# Side-chain edits in a minibinder against a Roadblock/LAMTOR2 domain

An isoleucine on the target's N-terminal helix lies at the centre of the site considered here, between a largely hydrophobic stretch of β-sheet and a rim of polar and charged residues. The target is a Roadblock/LAMTOR2 domain-containing protein from Coscinodiscophyceae, and its partner is a helical minibinder of 78 residues.

Target sequence: MSAIEETLERIQKQPGVEAYVILNNEGEILRRMPSMSQEVAEQYANKVKDLVKKAANATRDLNPEDKLKNLRIRTKTKEMLVSFATDSVVIIIQSWSHYMG

Starting binder sequence: MSKAGKLALRIAYHIILLGLKARHYNNLKAMYDNGTSSKSKAELKAMMKEVKREMKQARALIKALKKQQREDAAREAQ

Structure prediction before any mutation:
């Protein structure tokens, strides 16, 4: 098992992690959490592609010398964490409803 | 996947893992401060110490991997 695969397994074992999706820069799904249906993964991929494009543009327009490193969207019950590699986008979904803090 | 792509993905995964551990630490601290857990304060403090140690290791690894990424990029530019 590669170091990349081992780290992904560690991520999914963290408290509250419900899903992950890894995309290439074209928005194609490279990997999804096995419990996640393809249809749901595609919904996340499409919405995140749009959000990332807008967030990256806003960052560049407001601070040309800065770079978007990640995107965090927290809702009442969940948090979506998006992180970037050179040719990949990593999406993690974590539940808040199971934490007392 | 290219060697550069694999390194970038590994860095991204560790950054994510660090963020998740930081959240876990904050939740443990809230439980400790508010007394909202069935675990004793001693148990919570031990868990917080372990998570903080793991976060320190992750930050060091991320720095090392980013250094490698920059060195590889400079070599490719020549």
């Amino acid at each position: 098992m590669s170091a990349i695969e081992e780290t992904l397994e560690r991520i999914q074992k963290q408290p509250g992690v419900e899903a992950y999706v890894i995309l290439n820069n074209e928005g194609e799904i490279l990997r999804r959490m096995p419990s996640m249906s393809q249809e749901v993964a595609e919904q996340y991929a499409n919405k995140v592609k749009d959000l990332v494009k807008k967030a990256a543009n806003a960052t560049r327009d407001l601070n040309p010398e800065d770079k978007l490193k990640n995107l965090r969207i927290r809702t009442k019950t969940k948090e979506m964490l998006v992180s970037f590699a050179t040719d990949s986008v990593v999406i993690i979904i974590q539940s808040w409803s199971h934490y007392m803090g | 996947m290219s060697k550069a792509g694999k390194l970038a993905l590994r860095i991204a995964y560790h950054i994510i893992l660090l963020g998740l551990k930081a959240r876990h630490y904050n939740n443990l601290k809230a439980m400790y401060d508010n007394g909202t857990s069935s675990k004793s304060k001693a148990e919570l403090k031990a868990m917080m110490k372990e998570v903080k140690r793991e976060m320190k290791q992750a930050r060091a690894l991320i720095k090392a991997l980013k250094k490698q990424q920059r060195e590889d990029a400079a070599r490719e530019a020549q």

All structures and binding effects described here are computed predictions, and none is an experimental observation.

In the starting design, the binder's first helix runs across the site from target Ile4, over the central Ile11, to Tyr99. Each candidate makes one edit to the best design so far, called the reference, and is compared with it.

## L20S

Binder Leu20, midway along the first helix, rests against target Gln14 and Val17. The predicted effect of L20S on affinity is detrimental, and the starting design remains the reference. The candidate cannot be placed on the target with confidence. Serine probably removes useful nonpolar surface, and it also favors a helix less than leucine does.

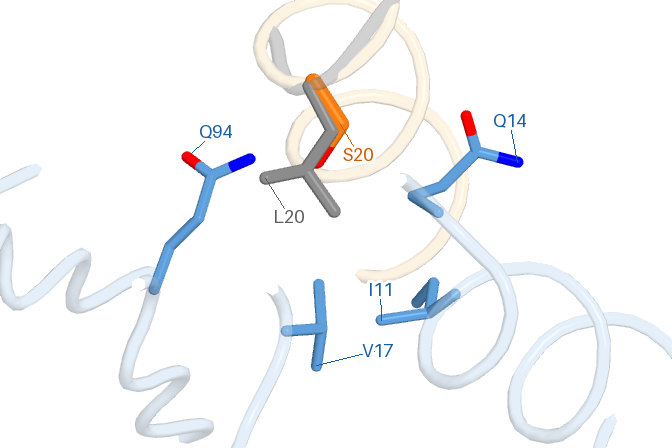
L20S laid onto the earlier design's pose, with the old side chain gray, the new one orange, and target Ile11, Gln14, Val17 and Gln94 blue. Here and below, any dashes link polar atoms that lie close in one sampled model; a bond that most other predictions lack is treated as absent in the text.

## L61E

Leu61, on the binder's second helix, has no lasting contact with the target. The L61E variant's predicted affinity increases, and it becomes the reference. Glu61 makes no steady contact either. Elsewhere, binder Lys21 is no longer near the like charge of target Arg10, and binder Arg23 stops packing against target Glu79. A better charge balance may help, but direct contacts do not explain the gain.

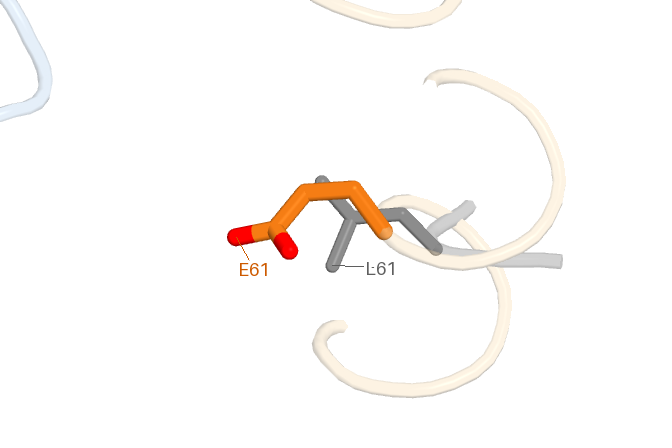
L61E, with no target residue near enough to be drawn.

## K21P

Binder Lys21, in the first helix, lies against target Gln14. K21P is flagged as probably binding more loosely than the reference and is set aside. Proline only grazes Gln14, although binder Ala12 gains a backbone hydrogen bond to target Ser83. Lacking an amide hydrogen, proline likely disturbs the helix that presents the interface.

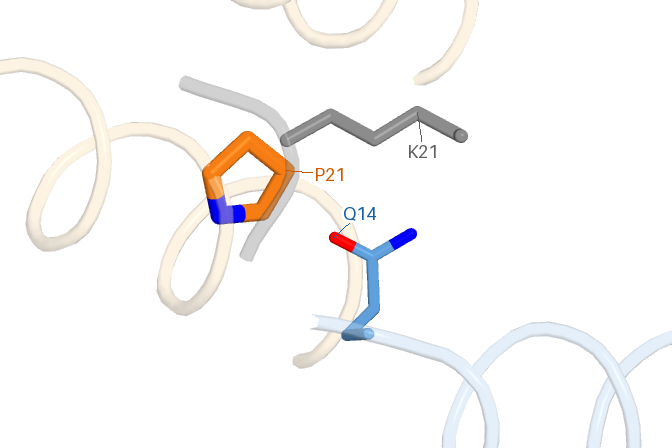
K21P beside target Gln14.

## S2L

Ser2, in the binder's N-terminal loop, brushes target Asp87. The modelled effect of S2L on affinity is strongly detrimental, so serine stays. Leu2 finds no stable partner. A polar residue may suit the approach to the helix better, but so marginal a contact does not account for so large a loss.

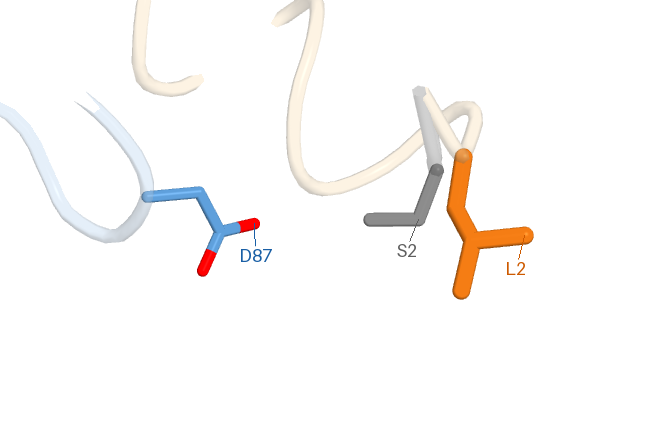
S2L near target Asp87.

## L17H

Binder Leu17 projects from the first helix onto target Arg10, Ile11 and Gln14. The L17H variant's computed affinity falls sharply, and the edit is dropped. No reliable binding arrangement emerges. The flat, polar imidazole is presumably a poor match for Ile11 and the aliphatic stems of its neighbours.

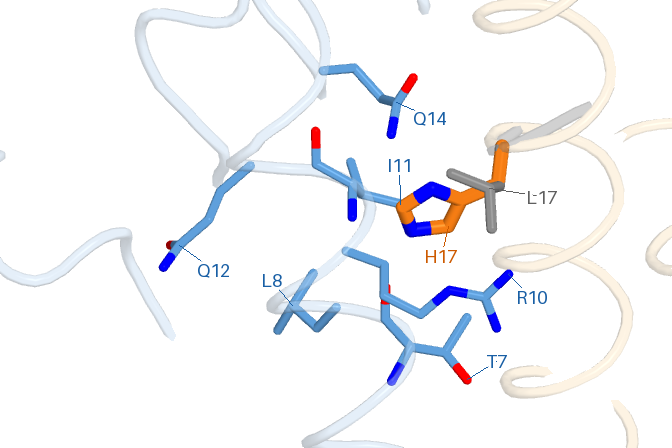
L17H laid onto the earlier design's pose, among target Thr7, Leu8, Arg10, Ile11, Gln12 and Gln14.

## L17I

L17I exchanges the same leucine, against target Arg10, Ile11 and Gln14, for its isomer. The candidate is predicted to bind far more loosely than the reference, which keeps Leu17. Its placement is again uncertain. Isoleucine preserves size and hydrophobicity but branches nearer the backbone, so the two substitutions together suggest that leucine's shape matters.

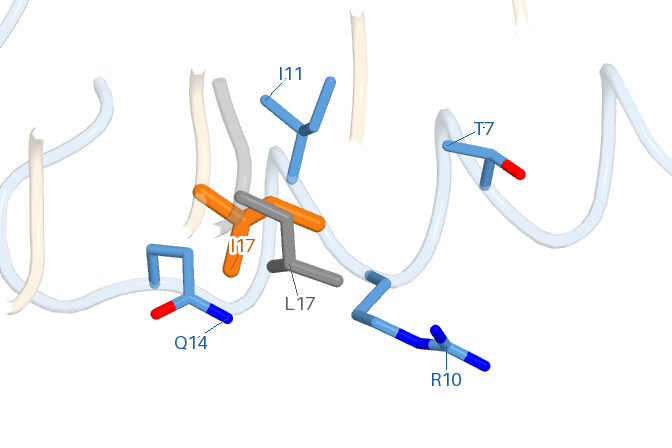
L17I with target Thr7, Arg10, Ile11 and Gln14.

## A8Y

Binder Ala8, early in the first helix, touches Thr86 in a target loop. The expected effect of A8Y on affinity is strongly detrimental, and alanine is retained. Tyrosine nevertheless contacts target Ala85 and Thr86 and hydrogen-bonds to the latter, while binder Glu61 gains a salt bridge to target Arg10. These additions leave the loss unexplained, although the ring may be awkward to accommodate.

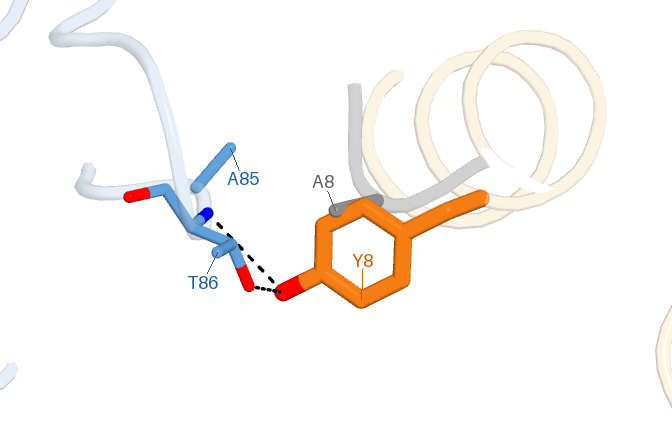
A8Y beside target Ala85 and Thr86.

## L9Q

In the reference, Leu9 of the binder's first helix only skims target Ile4, Ala85, Ser88 and Val90. The L9Q variant's predicted affinity is maintained, and the reference is unchanged. Gln9 settles against Ile4, while other contacts along the helix are both gained and lost. A loosely packed position can plausibly tolerate a polar side chain.

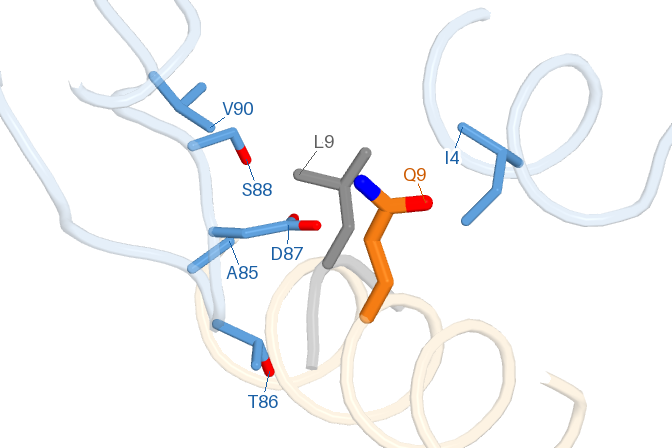
L9Q with target Ile4, Ala85, Thr86, Asp87, Ser88 and Val90.

## R10L

The binder's own Arg10, in the first helix, leans on target Ile4. R10L is flagged as probably tighter than the reference and is carried forward. Leu10 keeps Ile4 and also reaches target Ala3. Leucine likely covers this nonpolar patch better than a long, charged side chain does.

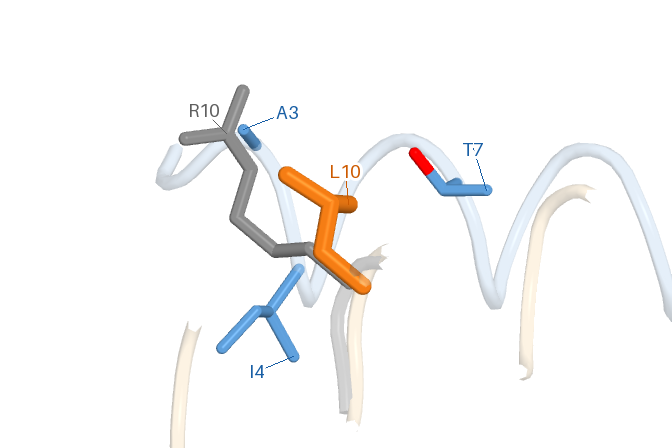
Binder R10L with target Ala3, Ile4 and Thr7.

## K6W

Binder Lys6, one helical turn earlier, also contacts target Ile4. The predicted effect of K6W on affinity is strongly detrimental, so lysine stays. Trp6 still meets Ile4, but binder Leu9, Tyr13 and Ile16 lose their respective contacts with target Ala85, Ile11 and Ile92. The bulky indole may shift the helix, at a cost that new contacts from binder Ala12 and Glu61 do not repay.

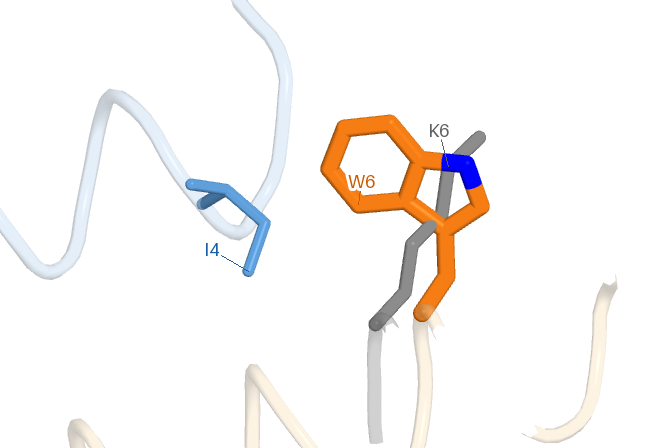
K6W beside target Ile4.

## I16K

Binder Ile16, in the first helix, sits between target Ile11 and the strand residues Ser83, Val90 and Ile92. The I16K variant's modelled affinity decreases greatly, and the edit is discarded. The complex has no dependable geometry. Burying a charge in this mostly hydrophobic hollow probably costs hydration without supplying a compensating partner.

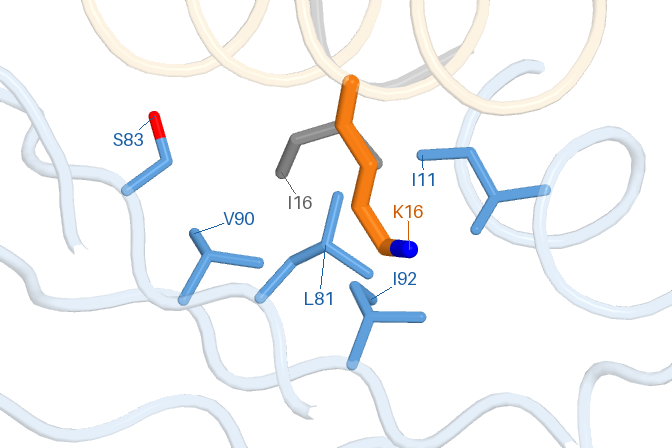
I16K laid onto the earlier design's pose, among target Ile11, Leu81, Ser83, Val90 and Ile92.

## K6R

K6R replaces the binder lysine that lies against target Ile4 with arginine. Its predicted binding is about indistinguishable from that of the reference, which stands. Arg6 makes the same contact, probably because it offers a flexible aliphatic stem like lysine's, which tryptophan lacks.

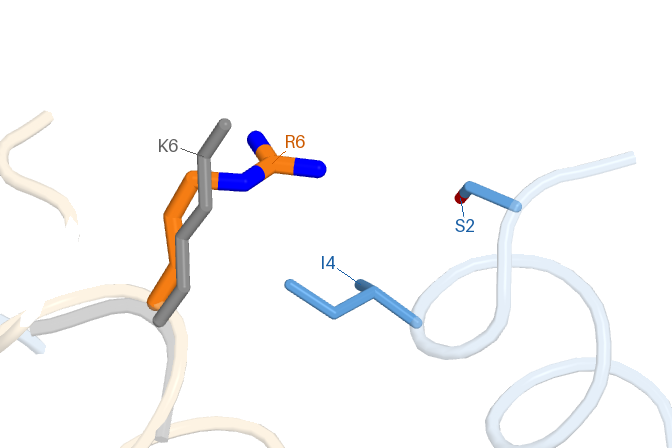
K6R with target Ser2 and Ile4.

## A12L

Binder Ala12 faces the sheet from the first helix, just reaching target Ser83, Phe84 and Ala85. The computed effect of A12L on affinity is beneficial, and this candidate becomes the reference. Leu12 packs against those residues and target Val90, apparently filling space that alanine leaves open. Binder Ile16 gives up Ser83, while binder Leu28 and Met31 gain contact with target Met100.

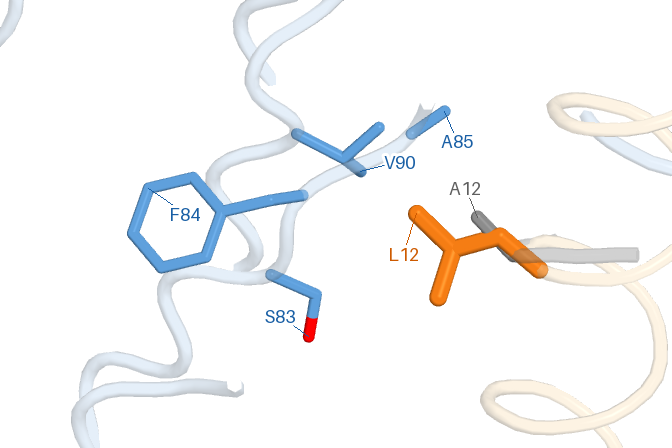
A12L with target Ser83, Phe84, Ala85 and Val90.

## Y13L

The adjacent binder residue, Tyr13, spans target Ile4, Thr7, Leu8, Ile11, Ile22 and Val90. Y13L is predicted to bind more tightly than the reference and is adopted. Leu13 retains Thr7, Leu8, Ile11 and Val90, while binder Leu9 takes over Ile4 and Ile22. Binder Glu61 forms a salt bridge with target Arg10, although the Met100 contacts disappear and binder Ile16 parts from Ile11. The smaller side chain, with no hydroxyl to bury, may let the helix seat more comfortably.

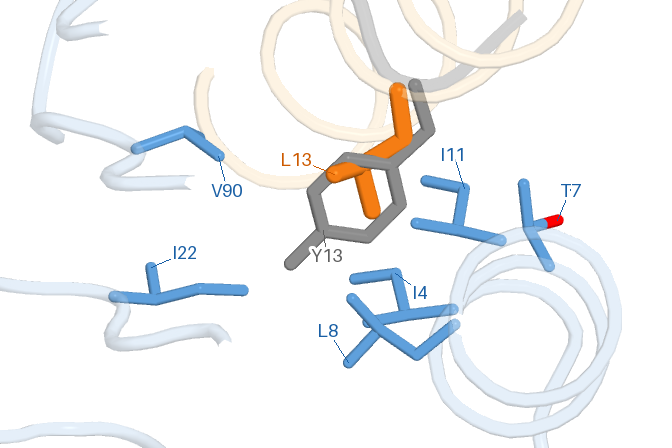
Y13L among target Ile4, Thr7, Leu8, Ile11, Ile22 and Val90.

## K6Q

K6Q removes the charge of binder Lys6, which still rests on target Ile4. No appreciable effect on affinity is expected, and lysine is kept. Gln6 preserves the contact, suggesting that the positive charge contributes little here.

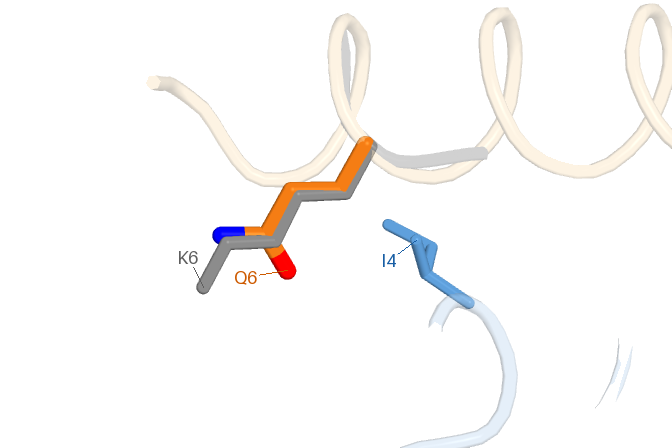
K6Q beside target Ile4.

## K21P in a later background

Binder Lys21 still touches target Gln14 in a reference that has since acquired R10L, A12L and Y13L. This K21P variant's predicted affinity drops steeply, and the edit is rejected. Pro21 maintains contact with Gln14, but binder Leu20 loses target Val17. Helix distortion would fit both proline candidates, although the contacts do not clearly explain why this penalty is larger.

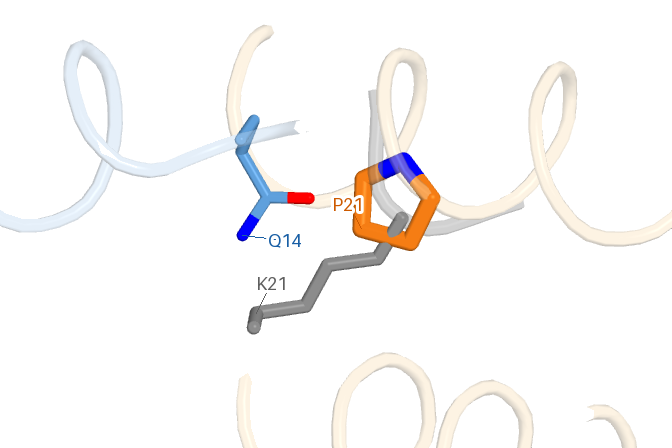
K21P in the later background, beside target Gln14.

## R23Q

Binder Arg23, late in the first helix, forms a salt bridge with target Glu79 and a hydrogen bond with Gln94, while lying near the target's positively charged Arg72. R23Q is flagged as probably indistinguishable from the reference and is not carried forward. Gln23 keeps only the hydrogen bond. The lost attraction and the relieved repulsion may roughly cancel.

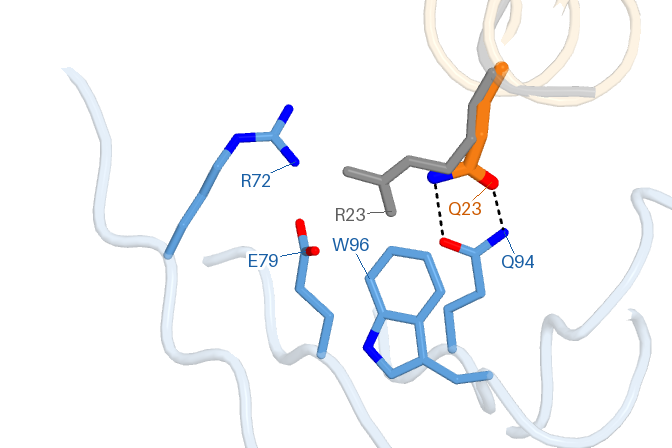
R23Q with target Arg72, Glu79, Gln94 and Trp96.

## K6M

K6M puts a nonpolar chain where binder Lys6 meets target Ile4. The expected effect on affinity is negligible, leaving the reference in place. Met6 also lies against Ile4. Among the residues tried here, a slender, flexible shape seems to matter more than charge or polarity.

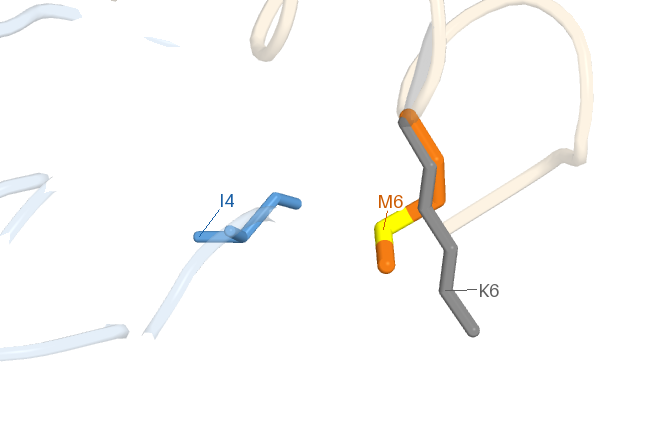
K6M beside target Ile4.

## N27Y

Binder Asn27, toward the end of the first helix, contacts target Tyr99. The N27Y variant's computed affinity is essentially maintained, and asparagine stays. Tyr27 has the same partner, so an aromatic ring appears to add little at this edge of the site.

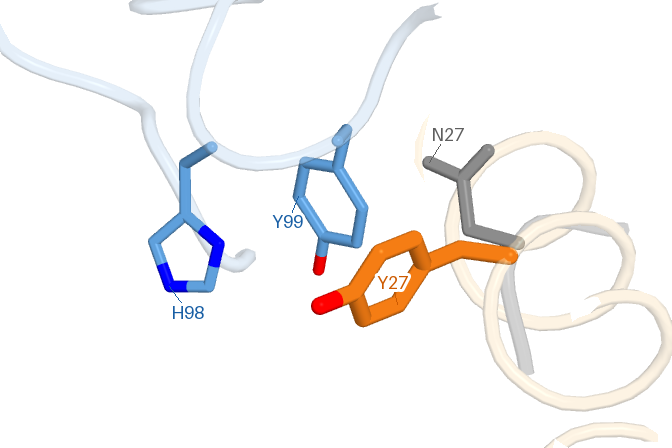
N27Y with target His98 and Tyr99.

## The design with R10L, A12L, Y13L and L61E

The best design overall combines R10L, A12L, Y13L and L61E. It is predicted to bind far better than the starting design, with a confidently modelled interface.

Final binder sequence: MSKAGKLALLILLHIILLGLKARHYNNLKAMYDNGTSSKSKAELKAMMKEVKREMKQARAEIKALKKQQREDAAREAQ

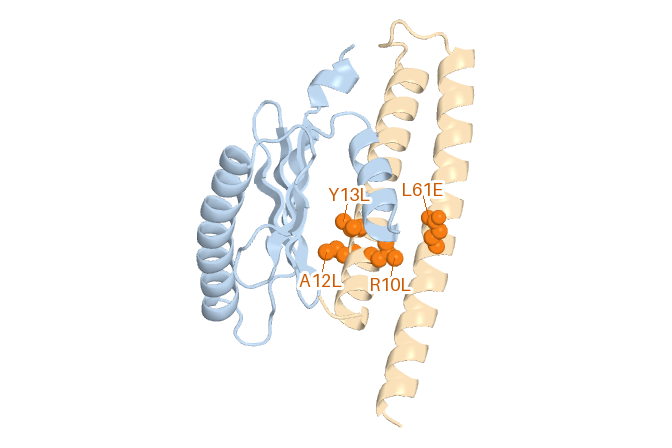
The whole final complex, with the target pale blue, the binder pale orange and the side chains that differ from the start shown as orange spheres.

## What the target wants from a binder

The predictions favor an unbroken helix with a face of medium-sized aliphatic side chains. Binder Leu10 covers target Ala3 and Ile4, Leu13 and Leu17 flank target Ile11, Leu12 and Ile16 lie on the sheet around target Val90, and Leu20 reaches target Gln14 and Val17. Hydrophobicity alone appears insufficient, since leucine is preferred to tyrosine at binder position 13 and even to isoleucine at 17.

The margins are more permissive. Binder position 6 accepts lysine, arginine, glutamine or methionine, positions 9 and 23 accept glutamine, and position 27 accepts tyrosine. On the second helix, glutamate is favored over leucine at position 61. It pairs with target Arg10 in the final model, although its benefit first appears without that salt bridge.

The predictions argue against the polar or charged replacements tried at binder positions 16, 17 and 20, large aromatic rings at 6 and 8, leucine at 2, and proline at 21. They favor added bulk where a small residue falls just short of the target's sheet, as at position 12, but additional contacts alone do not guarantee better predicted binding.